# A nanobody against a Clostridium tetratricopeptide repeat protein

The starting design is a 117-residue nanobody that lies against a largely helical surface of a tetratricopeptide repeat protein from Clostridium, using all three CDR loops and part of its framework. Every structure and outcome described here is a model's prediction, and none has been tested experimentally.

Target sequence, possibly one domain of the protein: MKNALEIDSKHFRILFNMGVFNKKLGNLDLAEEYYKKSIEENPYYPYSYLNYAVMYRAKEDYKRAIEIINKGIEENEDEGFLYYNRACFYVAINELDLALEDVLKSIELNDFFEDYMKKDEELDGIRNLEKYKKMF

Starting binder: EVQLVESGGGLVQPGGSLRLSCAASGGPYGYNFFGWFRQAPGKEREFVAAIDSDDGSTAYADSVKGRFTISADNSKNTAYLQMNSLKPEDTAVYYCAKSNELDNVDWGQGTLVTVSS

Modelled complex:
């Protein structure tokens, strides 16, 4: 298969970083396969899901990006940045109530995200929601 | 931000050895993943070896397994590639790369290895 990996390894951080290297080299299909293999070797490593989803965000395929983040959240329920990034994807597809729910979850898990989201232009779409205005 | 400097390249006869170094400076603390890649004339850059310097785990391309050894010295923020039993097919510019947990990679400028009689 043209997506065969350059290395055969069970070390998830090596696989993850092979994805990063190949993405930066422009080998996007290979990068995707490395991220998928990293997930297979350690489904509890949340950065694999984030980097994988961001590849589809770059293609403006937000539905696929959300599918990937959903799987990441299933295995990493306490990782706030997964919810934060899903919120950004939800804003991009105009699911503003869902985006706000995810922002609130990310802040609950890590209060760093409260100040961060207030400056983040990607989330501007939620700021006119009545629930947002009452809370912030 | 991160600067990588490769050294140790040169001309060597088939069957010989070279040791490449990649000294990293600058950048955030915790950038602990090094990779070596190479690019032969007219070919795309290809993976050679990688090391997770936190736990010493390594990976190698099939073409170099048993001949090349990657290592790292965290106190010097330096990775090494010991290349033994060199073949003409190993002739390439060798690039060091370093990545972090986020989607960021830094590359060196490369060092030329020529394997020829």
């Amino acid at each position: 298969m043209k997506n065969a990996l350059e290395i055969d390894s069970k070390h998830f951080r090596i696989l993850f970083n092979m994805g990063v290297f190949n993405k930066k080299l422009g080998n996007l299909d290979l990068a995707e396969e490395y991220y998928k293999k990293s997930i297979e070797e350690n489904p509890y490593y949340p950065y694999s899901y984030l980097n994988y989803a961001v590849m589809y965000r770059a293609k403006e395929d937000y539905k696929r990006a959300i599918e990937i983040i959903n799987k990441g959240i299933e295995e990493n329920e306490d990782e706030g940045f997964l919810y934060y990034n899903r919120a950004c994807f939800y804003v991009a597809i105009n699911e503003l109530d869902l985006a706000l729910e995810d922002v609130l979850k990310s802040i609950e898990l890590n209060d760093f995200f409260e100040d961060y989201m207030k400056k983040d232009e990607e989330l501007d779409g939620i700021r006119n929601l009545e629930k947002y205005k009452k809370m912030f | 931000e991160v600067q990588l400097v490769e050294s140790g390249g040169g001309l060597v006869q088939p069957g010989g050895s070279l040791r490449l170094s990649c000294a990293a400076s600058g950048g955030p603390y915790g950038y602990n993943f090094f990779g070596w890649f190479r690019q032969a004339p007219g070919k795309e850059r290809e993976f050679v070896a990688a090391i997770d310097s936190d736990d010493g785990s390594t990976a190698y391309a099939d073409s170099v397994k048993g001949r090349f050894t990657i290592s790292a010295d965290n106190s010097k923020n330096t990775a090494y590639l010991q290349m033994n039993s060199l073949k003409p097919e190993d002739t390439a510019v060798y690039y060091c790369a370093k990545s972090n947990e986020l989607d960021n990679v830094d590359w060196g400028q490369g060092t030329l290895v020529t394997v020829s009689s």

Numbering runs sequentially along each chain and follows no antibody scheme.

In CDR1, binder F33 rests on target I14, N17 and F21. In CDR2, binder D52 and D54 form salt bridges with target R13, while binder D55 and S57 hydrogen-bond to target H11. CDR3 stretches from target N17 and F21 to K23, K24 and Y47. From the framework, binder F47 covers target I7 and M18, and binder F37 and W107 meet target L25.

Each variant is made from the best design so far, called the template, and compared with it. Substitutions always refer to the binder.

## CDR2 at target H11 and CDR3 near target Y47

The first variant is S57Y, replacing a CDR2 serine that lies against target H11 and hydrogen-bonds to it. Against the target, the S57Y form is predicted to perform better than the starting design, and it becomes the template. Tyrosine keeps the packing without the hydrogen bond, and binder Y31 and D55 gain contacts with target R13. A broad ring may cover the histidine better and help settle the neighboring loops.

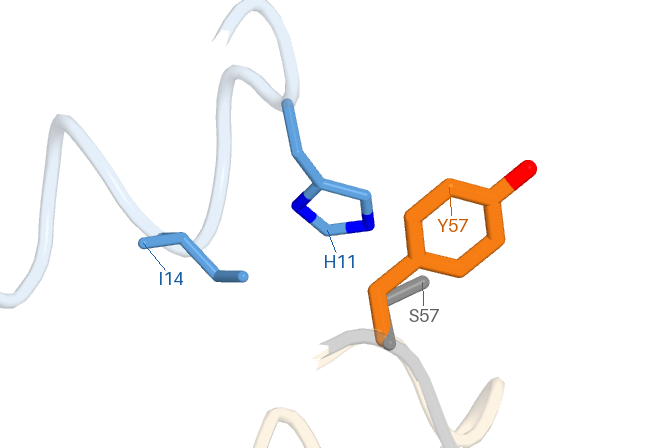
S57Y beside target H11 and I14, with the old side chain in gray, the new one in orange and target residues in blue. Each close-up shows one of several predicted models, with close polar atoms joined by dashes; the text counts only contacts that most of the models share.

E101P changes a CDR3 glutamate that, in this template, rests on target Y45 and Y47 and hydrogen-bonds to Y45. The predicted effect on binding is neutral, so the template stands. Proline contacts target F16 and Y47, and the backbone at binder positions 101 and 103 bonds to target N51. These gains may offset the loss of the target Y45 contacts and of binder D55's salt bridge.

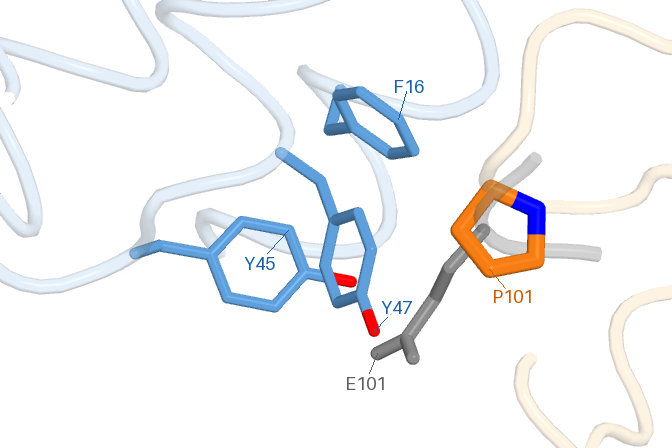
E101P with target F16, Y45 and Y47.

E101Y puts an aromatic ring in place of the same glutamate, beside target Y45 and Y47. Bearing this substitution, the binder is expected to bind less strongly, and glutamate stays. The new tyrosine contacts only target F16. Since proline also gives up target Y45 at no net cost, losing target Y47 without a compensating bond is the likelier problem.

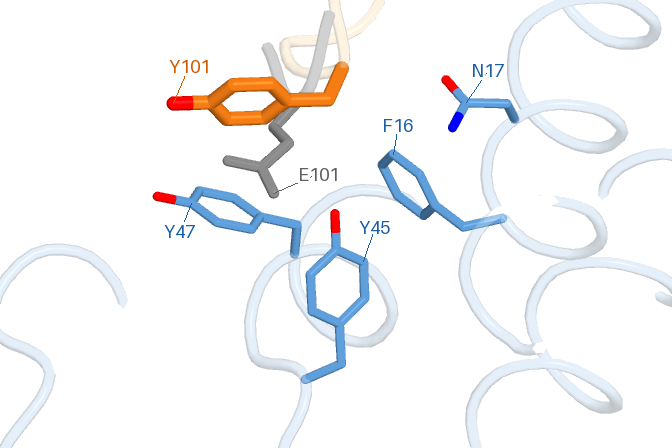
E101Y with target F16, N17, Y45 and Y47.

Y57F removes the hydroxyl from the ring lying on target H11. In the model, this variant underperforms the template and is set aside. Phenylalanine still lies on the histidine, so the contacts do not explain the drop.

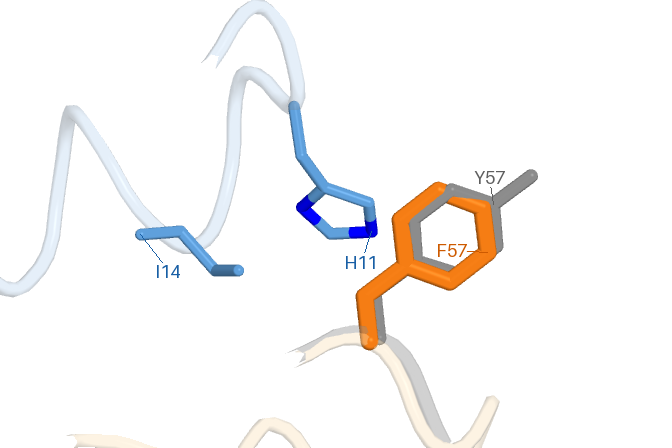
Y57F with target H11 and I14.

D103G removes a CDR3 side chain that touches target K23 and N51 and forms a salt bridge with K23; the aspartate's backbone also bonds to target K24. Predicted affinity improves, and D103G joins S57Y in the template. The backbone of both binder G103 and E101 now hydrogen-bonds to target N51. Glycine permits conformations that other residues disfavor, and the resulting fit may be worth more than the salt bridge.

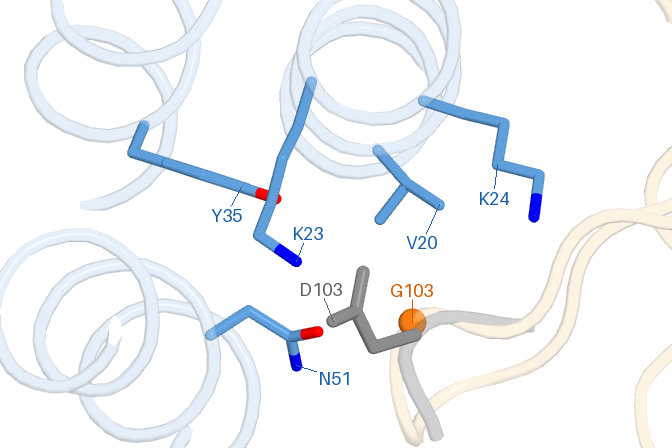
D103G with target V20, K23, K24, Y35 and N51.

N100D places a negative charge where a CDR3 asparagine only grazes target F16 and N17. With it introduced, the computed verdict is no change in binding, and asparagine is retained. Aspartate stays at the fringe of target F16, N17 and V20, apparently with no close partner for its charge.

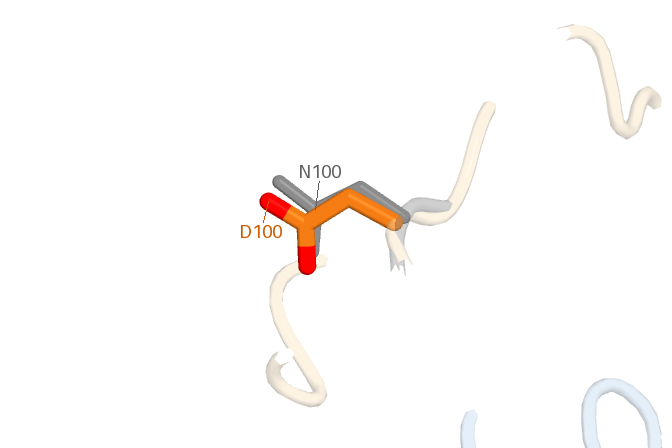
N100D, with no target residue near enough to be drawn.

Y57F comes up again, now on the template containing G103, where the tyrosine still rests on target H11. This form is predicted to perform on a par with the template, which keeps tyrosine. The ring contact survives, although binder D54 loses its salt bridge to target R13. The two Y57F results suggest that any value in the hydroxyl depends on the rest of the design.

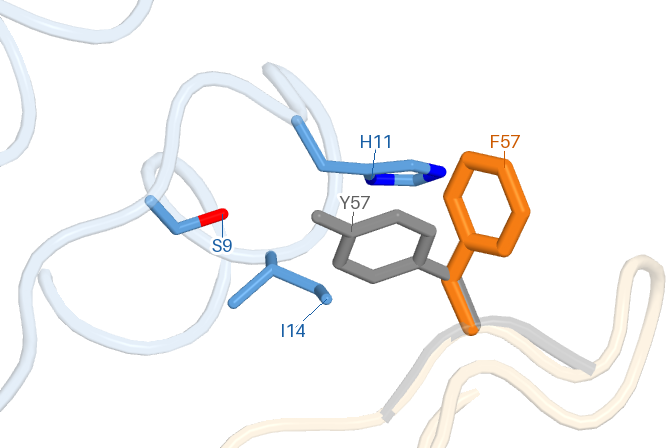
Y57F with target S9, H11 and I14.

N100L swaps the asparagine at the edge of target F16 and N17 for a hydrophobic residue of similar size. The modelled effect is unfavorable for binding, and the variant is dropped. Leucine merely brushes target F16, so the contacts offer little explanation. As aspartate is tolerated, this position may prefer a polar side chain.

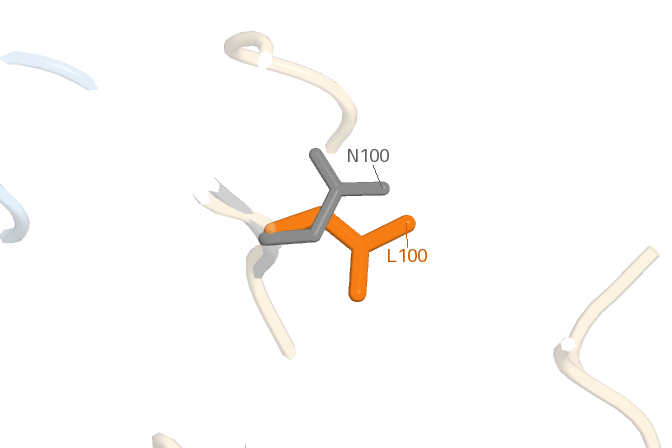
N100L, with no target residue within drawing distance.

## The surface around target I14, N17 and F21

One variant combines F33Q, D54W, Y57L and S99L. In the template, binder F33 covers target I14, N17 and F21, binder D54 pairs with target R13, and binder Y57 lies on target H11. Binder S99 bonds to target N17 and touches target F21. Bearing these substitutions, the binder is predicted to bind far less strongly, and none is kept. The model cannot place it reliably, so there are no new contacts to read. Disturbing all three CDRs may remove too much support, but no single substitution can be blamed.

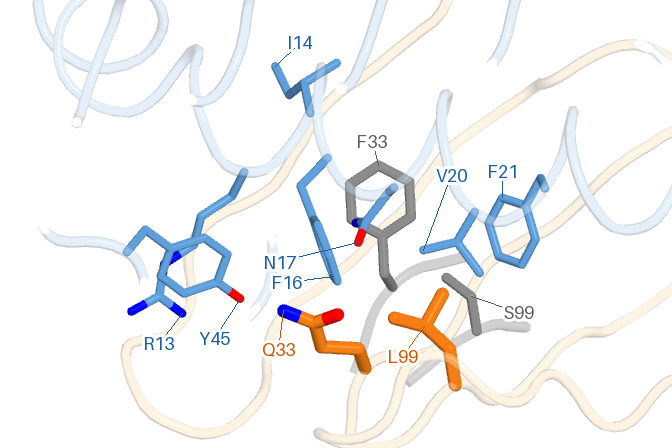
F33Q and S99L with target residues including I14, N17 and F21.

Y31S shortens a CDR1 tyrosine that leans on target R13 and hydrogen-bonds to target N17. The variant matches the template in predicted binding and is not adopted. Serine makes no lasting contact with the target, which suggests that the tyrosine's interactions add little overall.

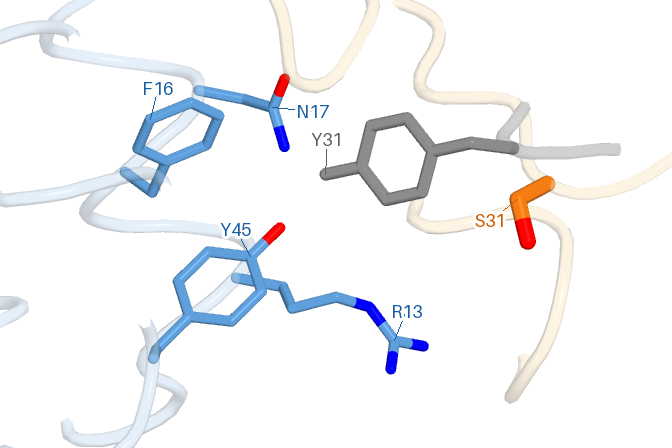
Y31S with target R13, F16, N17 and Y45.

K98R exchanges one positive side chain for another at a CDR3 position that only skims target F21. Computed affinity is maintained, and lysine stays. Arginine makes the same marginal contact, probably leaving the interface much as it is.

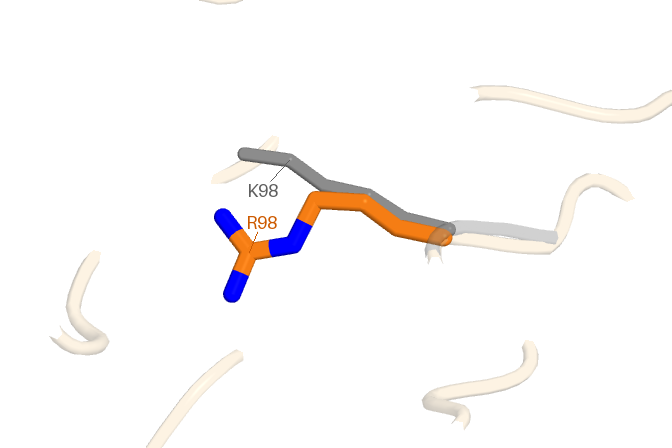
K98R, with no target residue close enough to appear.

A59M lengthens a small CDR2 side chain tucked against target I7 and I14. With this substitution, the predicted verdict is impaired binding, so alanine remains. Methionine reaches target I14, M18 and Y34, but both it and binder F47 lose touch with target I7. The longer chain may disrupt a snug fit that its new contacts cannot replace.

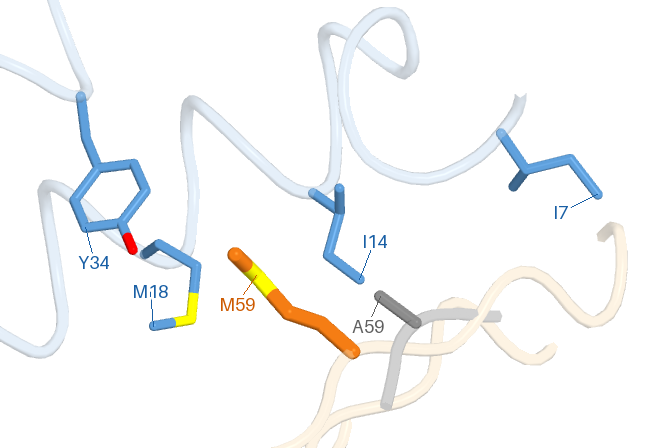
A59M with target I7, I14, M18 and Y34.

F33Y, Y57D, A59S and N104S arrive together. They replace the phenylalanine on target I14, N17 and F21, the tyrosine on target H11, the alanine on target I7 and I14, and an asparagine that grazes target V20. This form is predicted to perform far worse than the template and is discarded.

Binder Y33 gains a hydrogen bond to target R13 but leaves target F21. Binder D57 bonds to target H11, binder S59 shifts to target M18, and binder S104 remains peripheral. Binder F47 also loses target I7, and binder D52 and D55 lose target H11. The new polar bonds seem not to repay the lost contacts, although the individual substitutions cannot be separated.

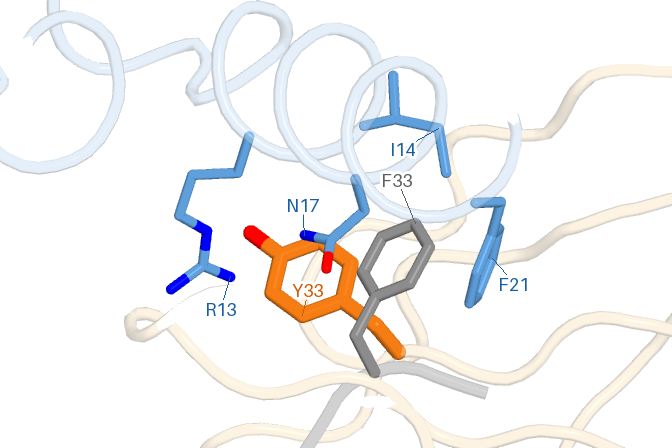
F33Y with target R13, I14, N17 and F21.

F33M alone replaces the ring on target I14, N17 and F21 with a flexible hydrophobic chain. Its computed effect on binding is neutral, and phenylalanine stays. Methionine keeps the same partners, while binder Y57 gains a hydrogen bond to target S9 and binder D54 loses its salt bridge. Hydrophobic coverage appears to matter more here than aromaticity.

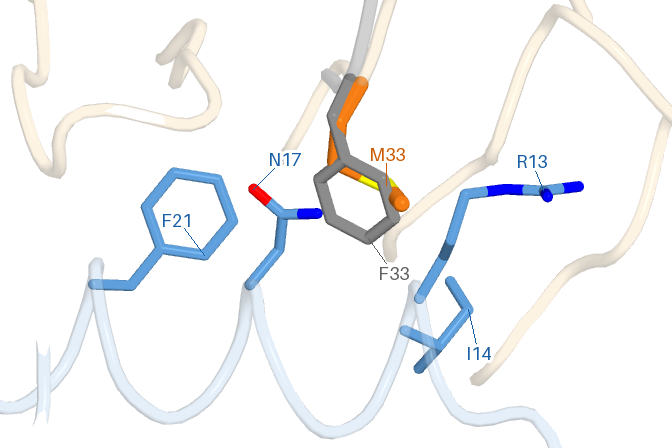
F33M with target R13, I14, N17 and F21.

## The CDR2 and CDR3 sides of the interface

Y57S restores the original serine in place of the ring on target H11. The binder is then expected to bind less strongly, so tyrosine is kept. Serine only brushes target S9, H11 and I14. Packing is lost between binder F47 and target I7, binder D52 and target H11, and binder V105 and target V20, while binder D62 approaches the like-charged target E6. Such scattered changes suggest that the ring helps orient the whole nanobody.

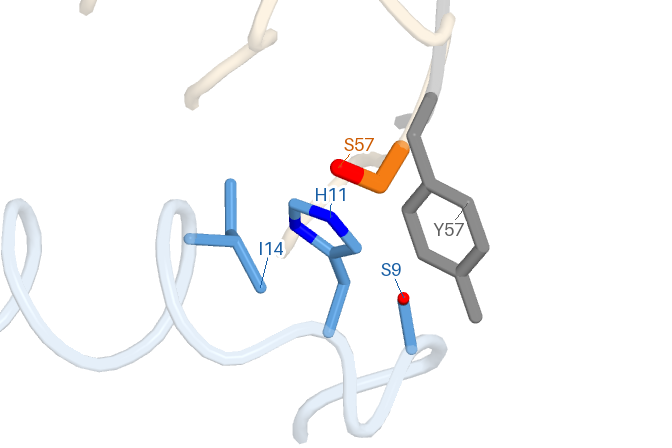
Y57S with target S9, H11 and I14.

K98T puts a short, uncharged residue where lysine skims target F21. In the model it matches the template, which is left unchanged. Threonine is equally peripheral, and binder Y31 loses its bond to target N17. Together with K98R, this suggests that neither length nor charge matters much here.

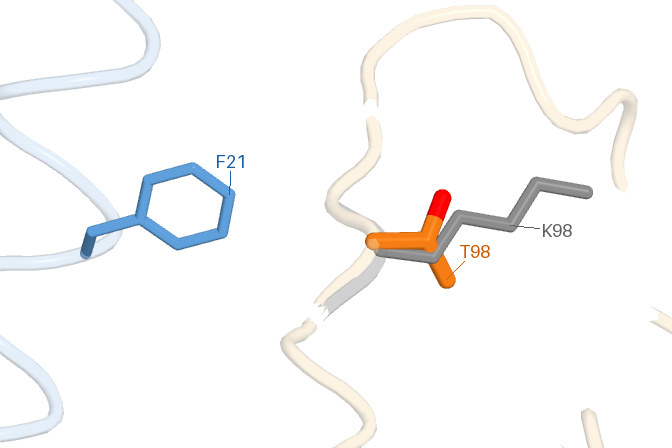
K98T with target F21.

D52N removes the charge, while nearly preserving the shape, of a CDR2 aspartate that touches target H11 and forms a salt bridge with target R13. Predicted affinity worsens sharply, and aspartate stays. Asparagine makes only glancing contacts with target H11, R13, I14 and N17. Binder Y31 loses its bond to target N17, binder F47 leaves target I7, and binder D62 nears target E6. The salt bridge probably anchors this side of the interface.

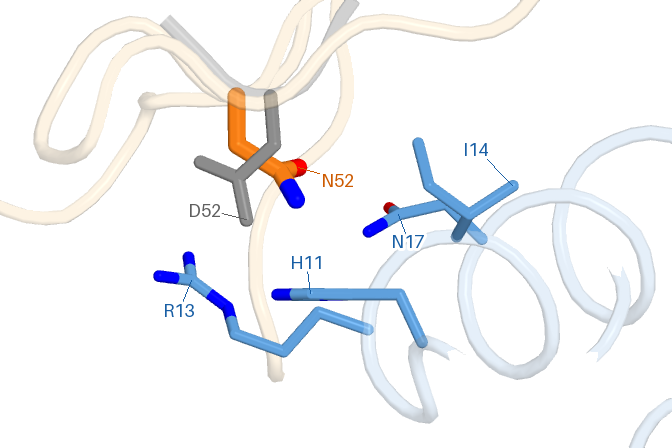
D52N with target H11, R13, I14 and N17.

Another variant combines D54W, N100D, E101P and L102F. Beforehand, binder D54 pairs with target R13 and binder N100 grazes target F16 and N17. Binder E101 and L102 rest on target Y47, with the glutamate's backbone bonded to target N51. With these substitutions introduced, the predicted verdict is improved binding, and all four enter the template.

Binder F102 covers target L50 as well as Y47, and binder P101 preserves the glutamate's contacts. Binder W54 and D100 hardly engage the target, while binder D52 adds packing against target R13. Broader hydrophobic contact and a stiffer loop are plausible contributors. However, N100D and E101P are each neutral alone, the latter on an earlier template, and the other two are never isolated, so the credit belongs to the set.

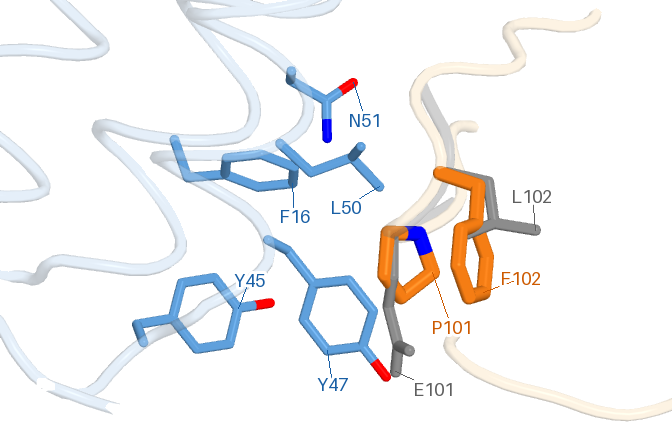
E101P and L102F with target F16, Y45, Y47, L50 and N51.

## The interface as a whole

The best design overall carries D54W, S57Y, N100D, E101P, L102F and D103G. It is predicted to bind far better than the starting design, and its interface is modelled with confidence.

Final binder: EVQLVESGGGLVQPGGSLRLSCAASGGPYGYNFFGWFRQAPGKEREFVAAIDSWDGYTAYADSVKGRFTISADNSKNTAYLQMNSLKPEDTAVYYCAKSDPFGNVDWGQGTLVTVSS

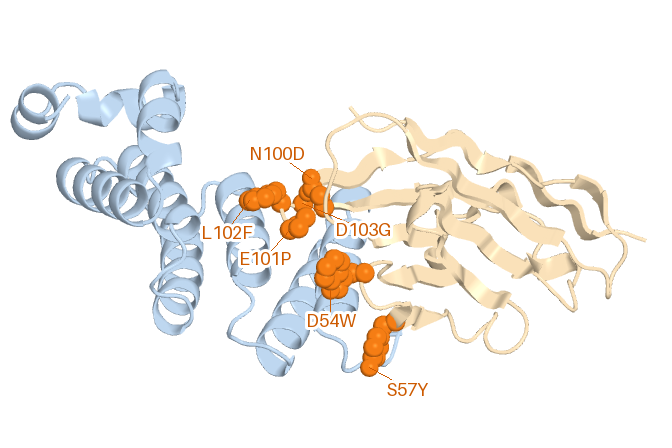
The final complex, with the target in pale blue, the binder in pale orange and side chains that differ from the start as orange spheres.

The predictions favor a binder that covers target I7, I14, M18, V20, F21 and L25 with hydrophobic side chains. Binder F37, F47, A97, V105 and W107 contribute, though none is varied here. Binder position 33 accepts phenylalanine or methionine, and position 59 does better with alanine than with methionine. Every variant seen to lose the contact between binder F47 and target I7 fares worse.

At target H11 and R13, the model favors an aromatic ring at binder position 57, most consistently tyrosine, and a negative charge at position 52. Salt bridges differ in value: the one from binder D52 appears critical, whereas those from binder D54 and D103 can be given up.

In CDR3, the favored arrangement has binder S99 bonding to target N17, glycine at 103 with backbone bonds to target N51, and residues 101 and 102 against target Y47, as proline and phenylalanine in the best design. Binder positions 31 and 98 tolerate the changes tried. The predictions argue against leucine at binder position 100, tyrosine at 101, serine at 57, added bulk at 59 and, most strongly among single substitutions, neutralizing D52.